# Substitutions in a nanobody modelled against a Caudoviricetes tail assembly chaperone

Target, a tail assembly chaperone from Caudoviricetes (possibly a single domain): MSRNIENDHPFTQDEIDYLLSRSGGEAIVKANRRDFPEKTEASKDEGHKESHSAELDPDIVEFVKGLEKGAVDAELEKLEIETQATELKEKKLELAKALQAKRDAE

Starting nanobody (VHH), numbered sequentially rather than by an antibody scheme: EVQLVESGGGLVQAGGSLRLSCVASGINVYSSQLAWYRQPPGNERDWVATIFKSLAAYADSVKGRFTVSRDNAKNTLYLQMNSLEPEDTATYYCWDKKNKIWGQGTLVTVSS

In silico complex, binder last:
Amino acid sequence: MSRNIENDHPFTQDEIDYLLSRSGGEAIVKANRRDFPEKTEASKDEGHKESHSAELDPDIVEFVKGLEKGAVDAELEKLEIETQATELKEKKLELAKALQAKRDAE
Amino acid sequence: EVQLVESGGGLVQAGGSLRLSCVASGINVYSSQLAWYRQPPGNERDWVATIFKSLAAYADSVKGRFTVSRDNAKNTLYLQMNSLEPEDTATYYCWDKKNKIWGQGTLVTVSS
């Protein structure tokens, strides 16, 4: 028996797993991802921490996202930024903001 | 298929210079996030430098001495190493973040 899953919201992982278990479900999941991009949910988390109203250069964001913890720590130390963040994601956000501020001052 | 091939390593005296190359296949070196790492004998792999488009970052231990650059026509990443010190002795690797691919490495030995 099919579940009634409408493409009017971003699918939960439960819904994705169900659809992928059925014939034709891959196409439905693909359409949902097109209409509700996964990065929107990740950006929503960052936006809640005040980053949503400030437009960071996408190249800076991508650059910082790709750095390992050691690289992030080294760059923060180089810029003399004392961070209260313990999570790598939050440290990366602070670094991205600092790099953006430095670029804007140039 | 993504492939990274390092070259340019060798024996050099302290104070000398070397340029390492990393020839990439299956990716574009400008639009990919690429990095240099090094592994000193008997030690962990350490981050050296990262490049993405117009952005680059360097470990404190190499800042001012090492420069990462690219030749887009040859799809090649370079690491210019100046003022080499015995502590720079390591196998150097290039790395592609998106595909999680390492090259085979090239050995740099700096004699005192």
């Amino acid at each position: 028996m099919s579940r009634n899953i409408e493409n009017d919201h971003p699918f939960t992982q439960d819904e994705i797993d169900y659809l992928l278990s059925r014939s034709g479900g891959e196409a439905i999941v693909k359409a949902n991802r097109r209409d509700f991009p996964e990065k929107t949910e990740a950006s929503k988390d960052e936006g809640h921490k005040e980053s949503h109203s400030a437009e960071l250069d996408p190249d800076i964001v991508e650059f910082v996202k790709g750095l390992e913890k050691g690289a992030v720590d080294a760059e923060l130390e180089k810029l003399e930024i004392e961070t209260q963040a313990t999570e790598l994601k939050e440290k990366k956000l602070e670094l991205a903001k600092a790099l953006q501020a430095k670029r804007d001052a140039e | 298929e993504v492939q990274l091939v390092e070259s340019g390593g060798g024996l050099v005296q302290a104070g000398g210079s070397l340029r390492l190359s990393c020839v990439a296949s299956g990716i574009n070196v400008y639009s990919s996030q690429l990095a240099w790492y090094r592994q000193p004998p008997g030690n962990e792999r350490d981050w050296v430098a990262t490049i993405f488009k117009s952005l680059a970052a360097y470990a404190d231990s190499v800042k001012g001495r090492f420069t990462v650059s690219r030749d887009n026509a040859k799809n090649t990443l370079y690491l210019q190493m100046n003022s080499l010190e015995p502590e720079d002795t390591a196998t150097y690797y290039c790395w592609d973040k998106k595909n999680k691919i390492w090259g085979q490495g090239t050995l740099v030995t700096v004699s005192s």

All structures and binding outcomes described here are computed, not measured.

## Mutant 1

With Phe52 to Arg and Tyr58 to Leu in CDR2, the nanobody comes out behind the starting design in the prediction. Phe52 lies against target Asp59, Glu62 and Phe63, whereas Tyr58 only grazes target Glu75. The mutant cannot be placed reliably. Arginine could pair with the acids, but may be a poor replacement for a flat ring beside target Phe63.

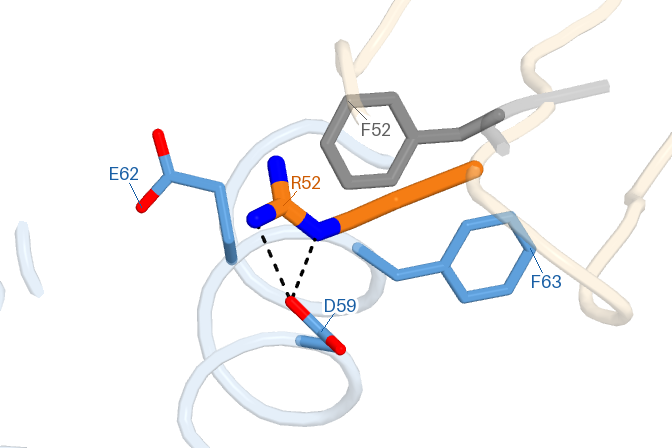
Phe52 to Arg near target Asp59, Glu62 and Phe63, with old side chains gray, new ones orange and target residues blue throughout the close-ups. The close-ups each come from a single predicted structure, whose polar contacts are dashed; the discussion ignores those that don't recur across predictions.

## Mutant 2

Phe52 to Trp and Leu55 to Val, both in CDR2, give a far lower predicted affinity. In the starting design, Leu55 covers target Asp59, Ile60 and Phe63, next to the patch held by Phe52. No dependable model of the new complex emerges. Tryptophan may crowd the target helix, or the shorter valine may fall short of its hydrophobic partners.

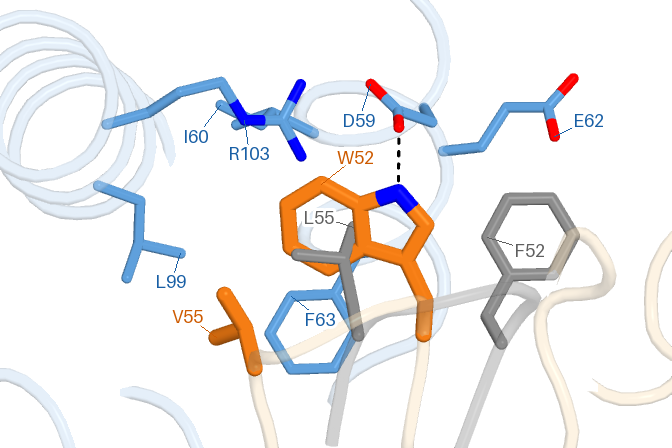
Phe52 to Trp and Leu55 to Val, with target Asp59, Ile60, Glu62 and Phe63.

## Mutant 3

Lys97 to Tyr and Lys98 to His, in CDR3, are predicted to stabilize the complex. Lys97 touches only target Gly66, while Tyr97 rests on both Lys65 and Gly66 and forms a hydrogen bond to the Lys65 backbone. Glycine leaves the helix surface exposed, which plausibly suits a flat ring. Position 98 makes no lasting contact with either side chain, so Tyr97 is the likelier contributor, though it is not tested alone. Both substitutions are kept, and this mutant becomes the current lead.

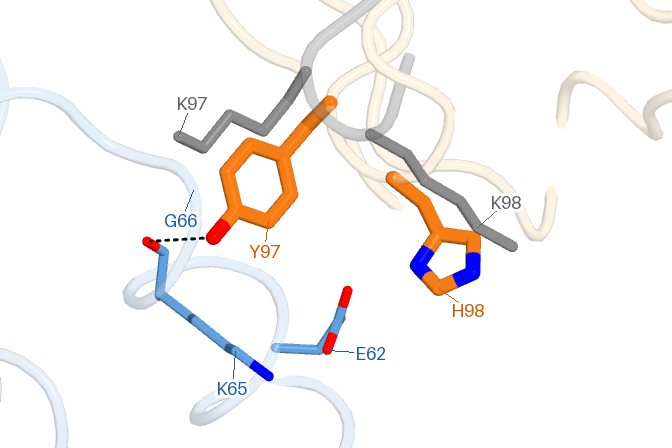
Lys97 to Tyr and Lys98 to His, with target Glu62, Lys65 and Gly66.

## Mutant 4

Ala57 to Gly with Tyr58 to Arg, in CDR2, falls far behind the current lead in the prediction. Ala57 sits against target Phe63 and Glu75, and the Tyr58 backbone forms a hydrogen bond to target Lys78. The new binding mode is unresolved. Glycine removes a methyl group and may loosen the strand, while arginine could bring positive charge near that lysine.

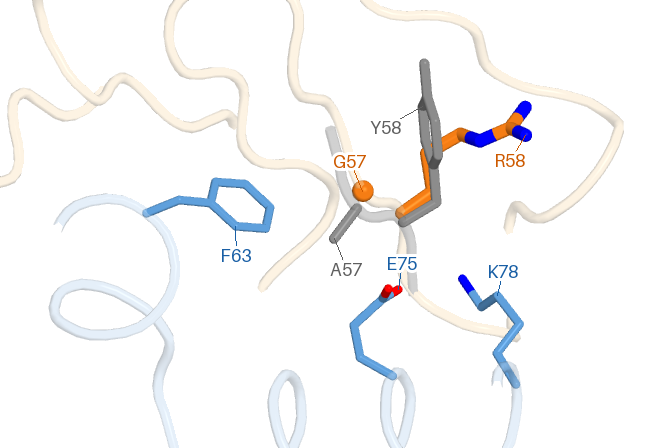
Ala57 to Gly and Tyr58 to Arg, with target Phe63, Glu75 and Lys78.

## Mutant 5

A mutant carrying Phe52 to Asn and Tyr58 to Arg is predicted to bind much more weakly. It has no trustworthy placement on the target. Asparagine probably covers less of target Asp59, Glu62 and Phe63 than the ring does, but Arg58, shared with mutant 4, could equally be responsible.

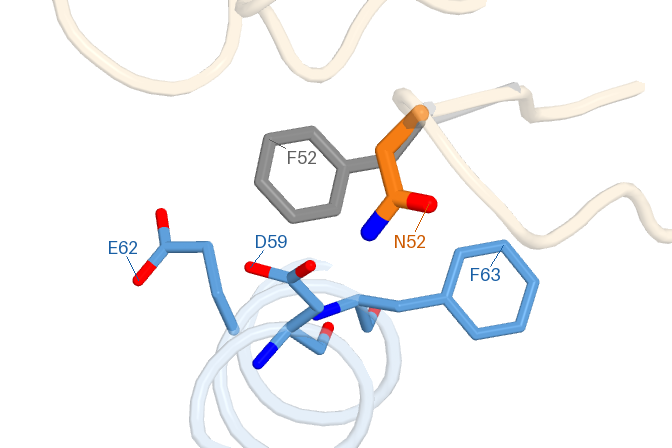
Phe52 to Asn, with target Asp59, Glu62 and Phe63.

## Mutant 6

Thr50 to Ile and Phe52 to Ser are predicted to destabilize the complex greatly. Thr50, in CDR2, meets target Phe63 and Leu67, so both substitutions alter the surface facing Phe63. The resulting complex is too uncertain to inspect. Isoleucine suits hydrophobic neighbors but may be too large here, and serine leaves most of the ring's space empty.

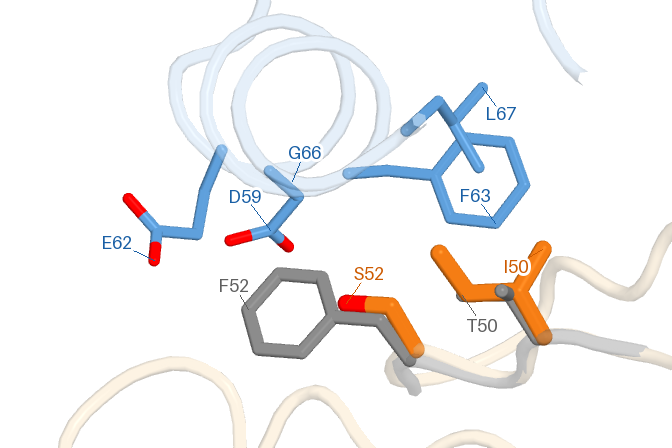
Thr50 to Ile and Phe52 to Ser, with target Asp59, Glu62, Phe63 and Leu67.

## Mutant 7

Phe52 to His with Ala56 to Thr, in CDR2, comes out ahead in the prediction. His52 retains the contacts with target Asp59, Glu62 and Phe63, and a polar ring may suit this partly acidic patch. Thr56 brushes target Phe63, as alanine does, and also Glu75.

Elsewhere, binder Gln33 trades its side-on contact with target Phe63 for one with Glu62, and binder Lys53 loses its salt bridge to target Asp59. The two substitutions cannot be credited separately, and both pass into the current lead.

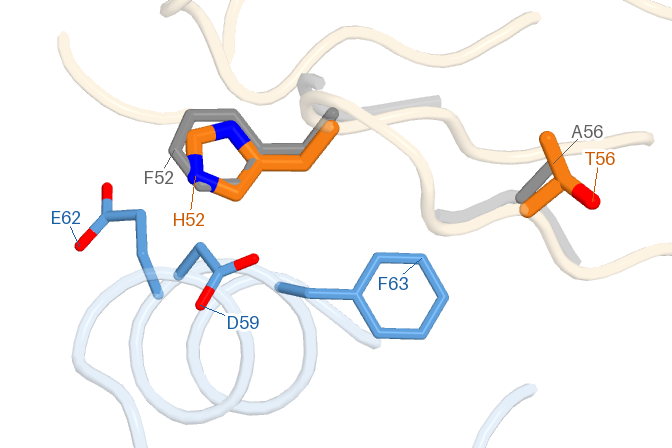
Phe52 to His and Ala56 to Thr, with target Asp59, Glu62 and Phe63.

## Mutant 8

Predicted affinity is far lower with Asn28 to Thr in CDR1 and Lys53 to Tyr in CDR2. Asn28 has no regular partner on the target, and Lys53 leans on target Asp59. Tyrosine removes a positive charge beside that acid, but without a reliable model of the mutant, the contacts do not establish a cause.

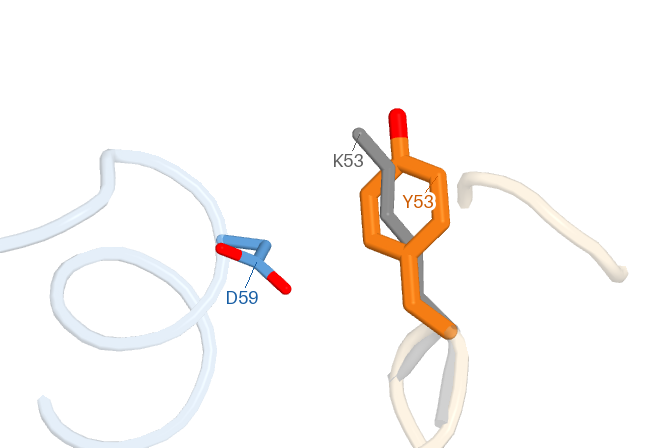
Lys53 to Tyr, with target Asp59.

## Mutant 9

Tyr30 to Ser and Gln33 to Asn in CDR1, together with Lys53 to Tyr, leave predicted affinity about unchanged. Gln33 contacts target Glu62 and Gly66 and forms a hydrogen bond to the Phe63 backbone. The shorter Asn33 bonds to the Glu62 backbone instead and loses Gly66, while binder Tyr97 gains contact with target Glu62.

Position 30 stays clear of the target. Tyr53 keeps the contact with target Asp59, so tyrosine can be accommodated here despite mutant 8. The current lead is retained.

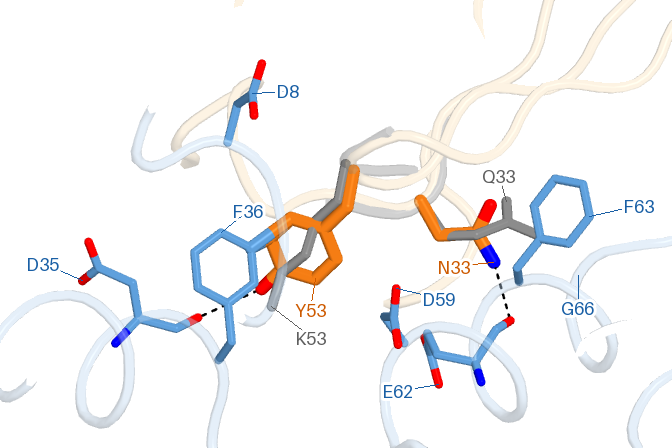
Gln33 to Asn and Lys53 to Tyr, with target Asp59, Glu62, Phe63 and Gly66.

## Mutant 10

With His52 to Tyr and Lys53 to Arg, the nanobody is predicted to bind more weakly. Tyr52 meets the same target residues as histidine, and Arg53 adds a salt bridge to target Asp59. However, the nanobody shifts, and its Gln33 moves from target Glu62 back against Phe63. The added ion pair apparently does not make up for the larger ring or the altered fit.

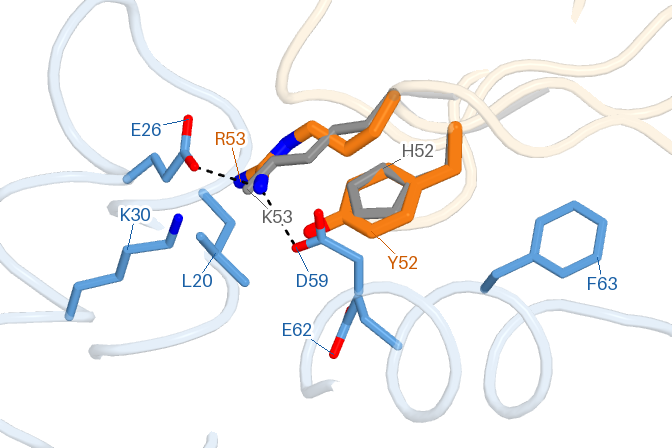
His52 to Tyr and Lys53 to Arg, with target Asp59, Glu62 and Phe63.

## Mutant 11

Leu55 to Val, Tyr58 to Phe and Tyr97 to Phe together rank far behind in the prediction. No clear binding mode is found. Both tyrosines lose their hydroxyl, Tyr58 near target Glu75 and Tyr97 over target Lys65 and Gly66. Val55 recurs from mutant 2, which suggests, without proving, that leucine's reach toward target Ile60 and Phe63 matters.

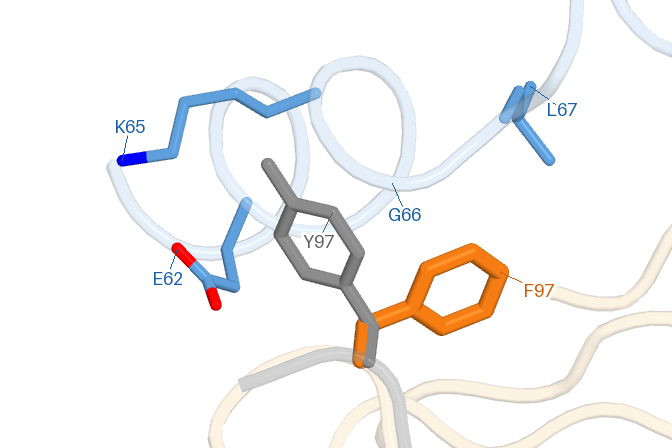
Tyr97 to Phe, with target Glu62, Lys65, Gly66 and Leu67.

## Mutant 12

Leu55 to Tyr and Ala57 to Gly lower predicted affinity sharply. Both original residues touch target Phe63, and the mutant's position is left uncertain. A rigid tyrosine may not fit where leucine meets target Ile60, while Gly57 again removes the methyl group facing target Phe63 and Glu75.

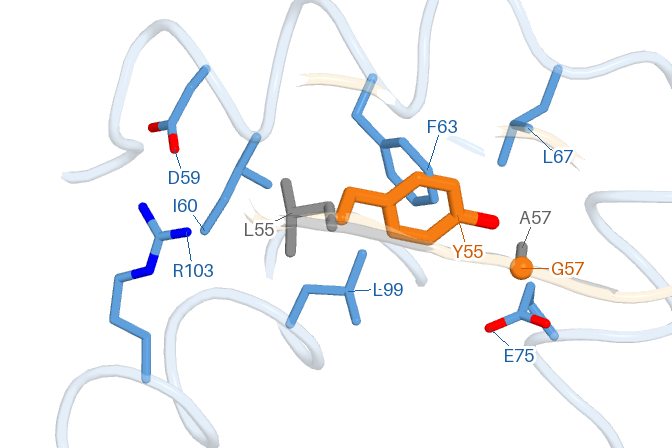
Leu55 to Tyr and Ala57 to Gly, with target Asp59, Ile60, Phe63 and Glu75.

## Mutant 13

Ser54 to Asn and Thr56 to His, in CDR2, are predicted to destabilize the complex. Asn54 loses serine's marginal contact with target Arg103, and His56 skims target Phe63 but no longer Glu75. The nanobody shifts, and its Lys53 regains the salt bridge to target Asp59. Larger side chains at these peripheral positions may disturb how CDR2 sits.

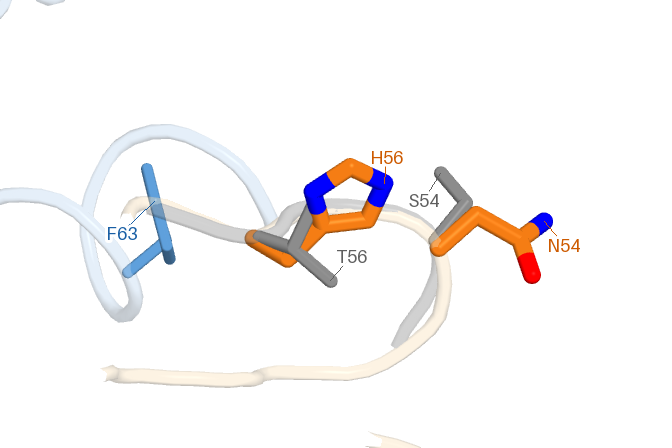
Thr56 to His and Ser54 to Asn, with target Phe63.

## Mutant 14

Much weaker binding is predicted for Gln33 to Phe with Tyr58 to His. The complex cannot be modelled with confidence. Phenylalanine cannot reproduce the hydrogen bond from Gln33 to the target Phe63 backbone, and it may crowd target Glu62 and Gly66. Tyr58 has only a faint contact with target Glu75, but its replacement may also contribute.

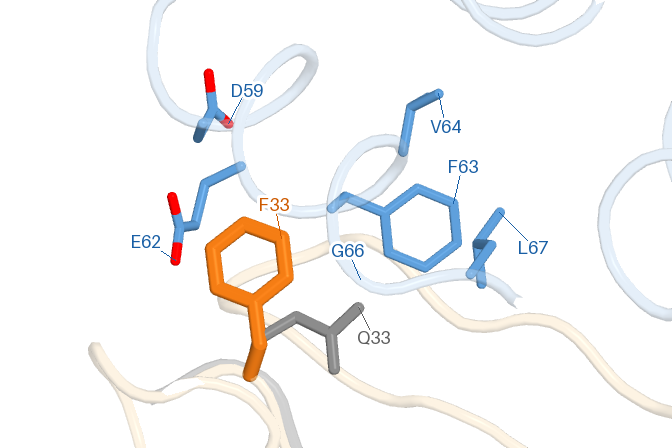
Gln33 to Phe, with target Glu62, Phe63 and Gly66.

## Mutant 15

The combination of His52 to Phe, Ala57 to Asp and Tyr97 to Arg comes out far behind in the prediction. Its orientation on the target is undetermined. Phe52 is tolerated in earlier leads, so the charges are likelier causes: Asp57 would face target Phe63 and the acidic Glu75, and Arg97 would replace a ring beside the basic target Lys65.

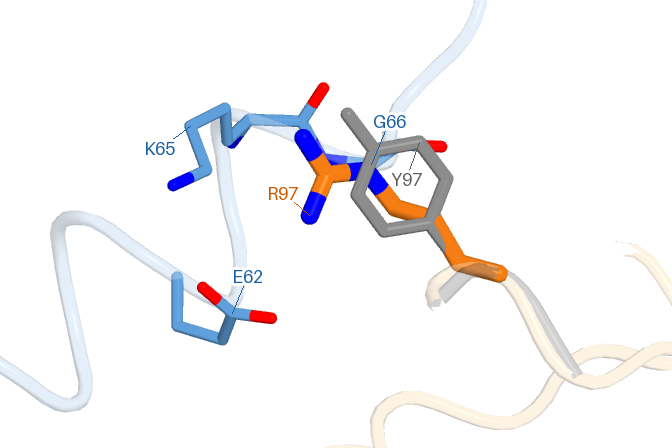
Tyr97 to Arg, with target Glu62, Lys65 and Gly66.

## Mutant 16

Gln33 to Leu, Lys53 to Leu and Tyr97 to Gln are predicted to destabilize the complex severely. No credible arrangement is obtained. Leu33 has no side-chain group to bond with the target backbone, Leu53 would set a nonpolar group against target Asp59, and Gln97 gives up the ring over target Lys65 and Gly66. Any of these could contribute.

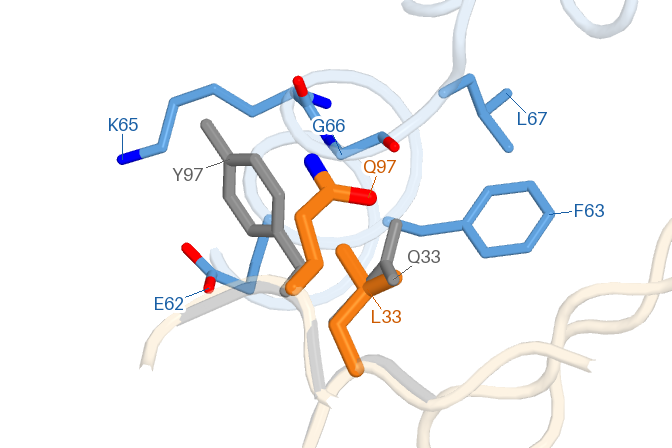
Gln33 to Leu and Tyr97 to Gln, with target Glu62, Phe63, Lys65 and Gly66.

## Mutant 17

Predicted affinity is lower with His52 to Phe and Lys53 to Arg. Phe52 preserves histidine's contacts, Arg53 forms a salt bridge to target Asp59, and binder His98 now touches and hydrogen-bonds to target Glu62. As in mutant 10, though, the nanobody shifts and its Gln33 leaves target Glu62 for Phe63. Both mutants lose His52 and gain Arg53, so either change may outweigh the added polar contacts.

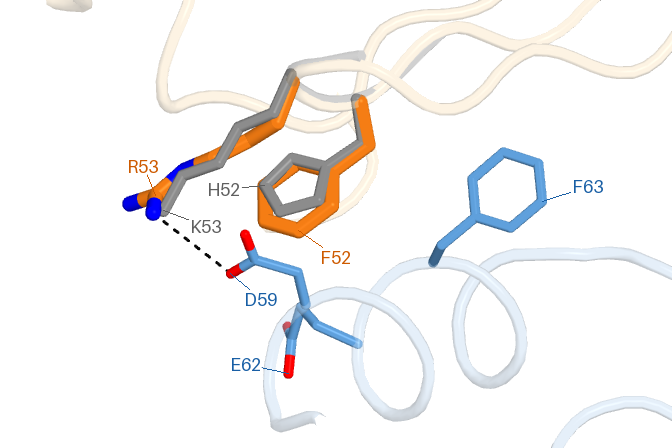
His52 to Phe and Lys53 to Arg, with target Asp59, Glu62 and Phe63.

## Mutant 18

With Gln33 to Asn, Lys53 to Tyr and, in CDR3, Lys100 to Asn, the nanobody is predicted to bind more tightly. Asn33 again lies against target Glu62 and bonds to its backbone rather than that of Phe63, and Tyr53 takes over the contact with target Asp59.

This mutant differs from mutant 9 only in keeping Tyr30 and carrying Asn100. Neither position engages the target consistently, so the contacts do not explain the gain. All three substitutions join the current lead.

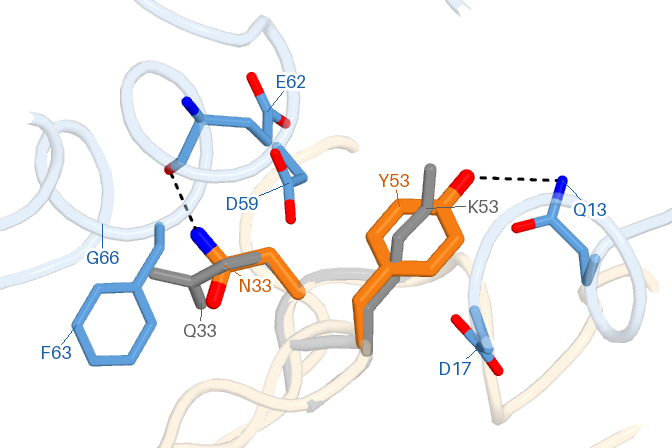
Gln33 to Asn and Lys53 to Tyr, with target Asp59, Glu62, Phe63 and Gly66.

## Mutant 19

Asn33 to Gln with Thr56 to Val drops far behind the current lead in the prediction. The mutant has no well-defined placement. Gln33 is tolerated in earlier leads, but alongside Tyr53 its extra length may disrupt the hydrogen bond to the target Glu62 backbone. Alternatively, Thr56 may need its hydroxyl, although it only grazes target Phe63.

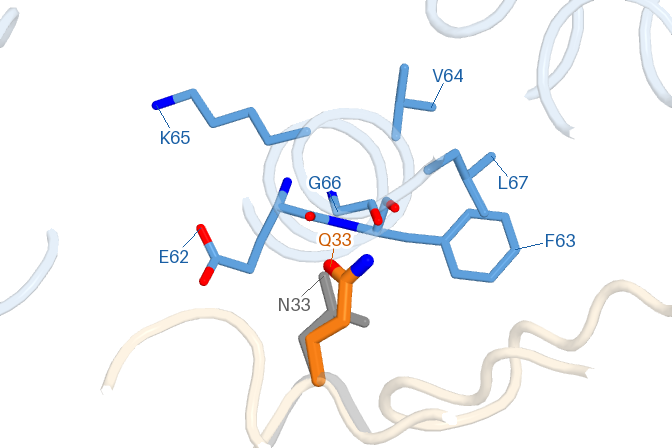
Asn33 to Gln, with target Glu62, Phe63, Lys65 and Gly66.

## Final design

Mutant 18 is the best design overall, with a predicted affinity far higher than that of the starting nanobody and an interface modelled with moderate confidence. It carries Gln33 to Asn, Phe52 to His, Lys53 to Tyr, Ala56 to Thr, Lys97 to Tyr, Lys98 to His and Lys100 to Asn.

Final sequence: EVQLVESGGGLVQAGGSLRLSCVASGINVYSSNLAWYRQPPGNERDWVATIHYSLTAYADSVKGRFTVSRDNAKNTLYLQMNSLEPEDTATYYCWDYHNNIWGQGTLVTVSS

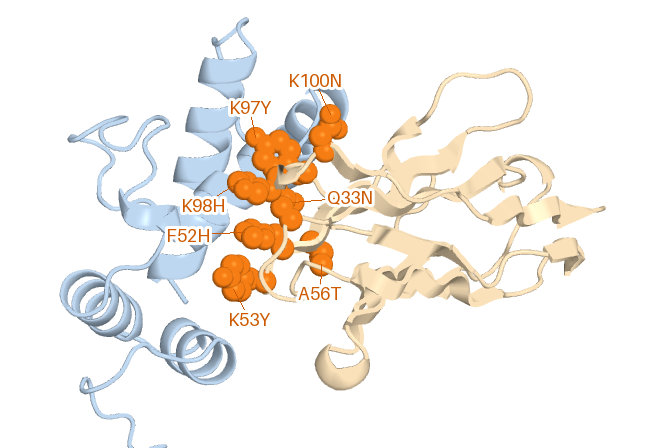
The whole final complex, with the target pale blue, the binder pale orange and side chains that differ from the start as orange spheres.

## What the predictions favor on this target

The predictions favor a binder that covers the target helix from Asp59 to Gly66, centered on Phe63. Binder Thr50, Leu55 and Ala57 surround that ring with small or aliphatic side chains and also reach target Leu67, Ile60 and Glu75, respectively. Framework Trp47 extends the interface to target Glu68 and Ala71.

At the acidic end of this site, the favored combination is a compact polar ring at binder position 52, tyrosine at 53 against target Asp59, and a short amide at 33 that bonds to the target Glu62 backbone. Tyrosine at binder position 97 supplies a flat surface over target Glu62, Lys65 and Gly66.

Because substitutions are always tested in groups, the cautions are provisional. The predictions disfavor mutants that lose the ring at binder position 52 or enlarge it to tryptophan, place a hydrophobic residue at 33, or replace Leu55, Ala57, Tyr58 or Tyr97. They also give no reason to pursue a salt bridge to target Asp59, since every mutant that regains it comes out behind.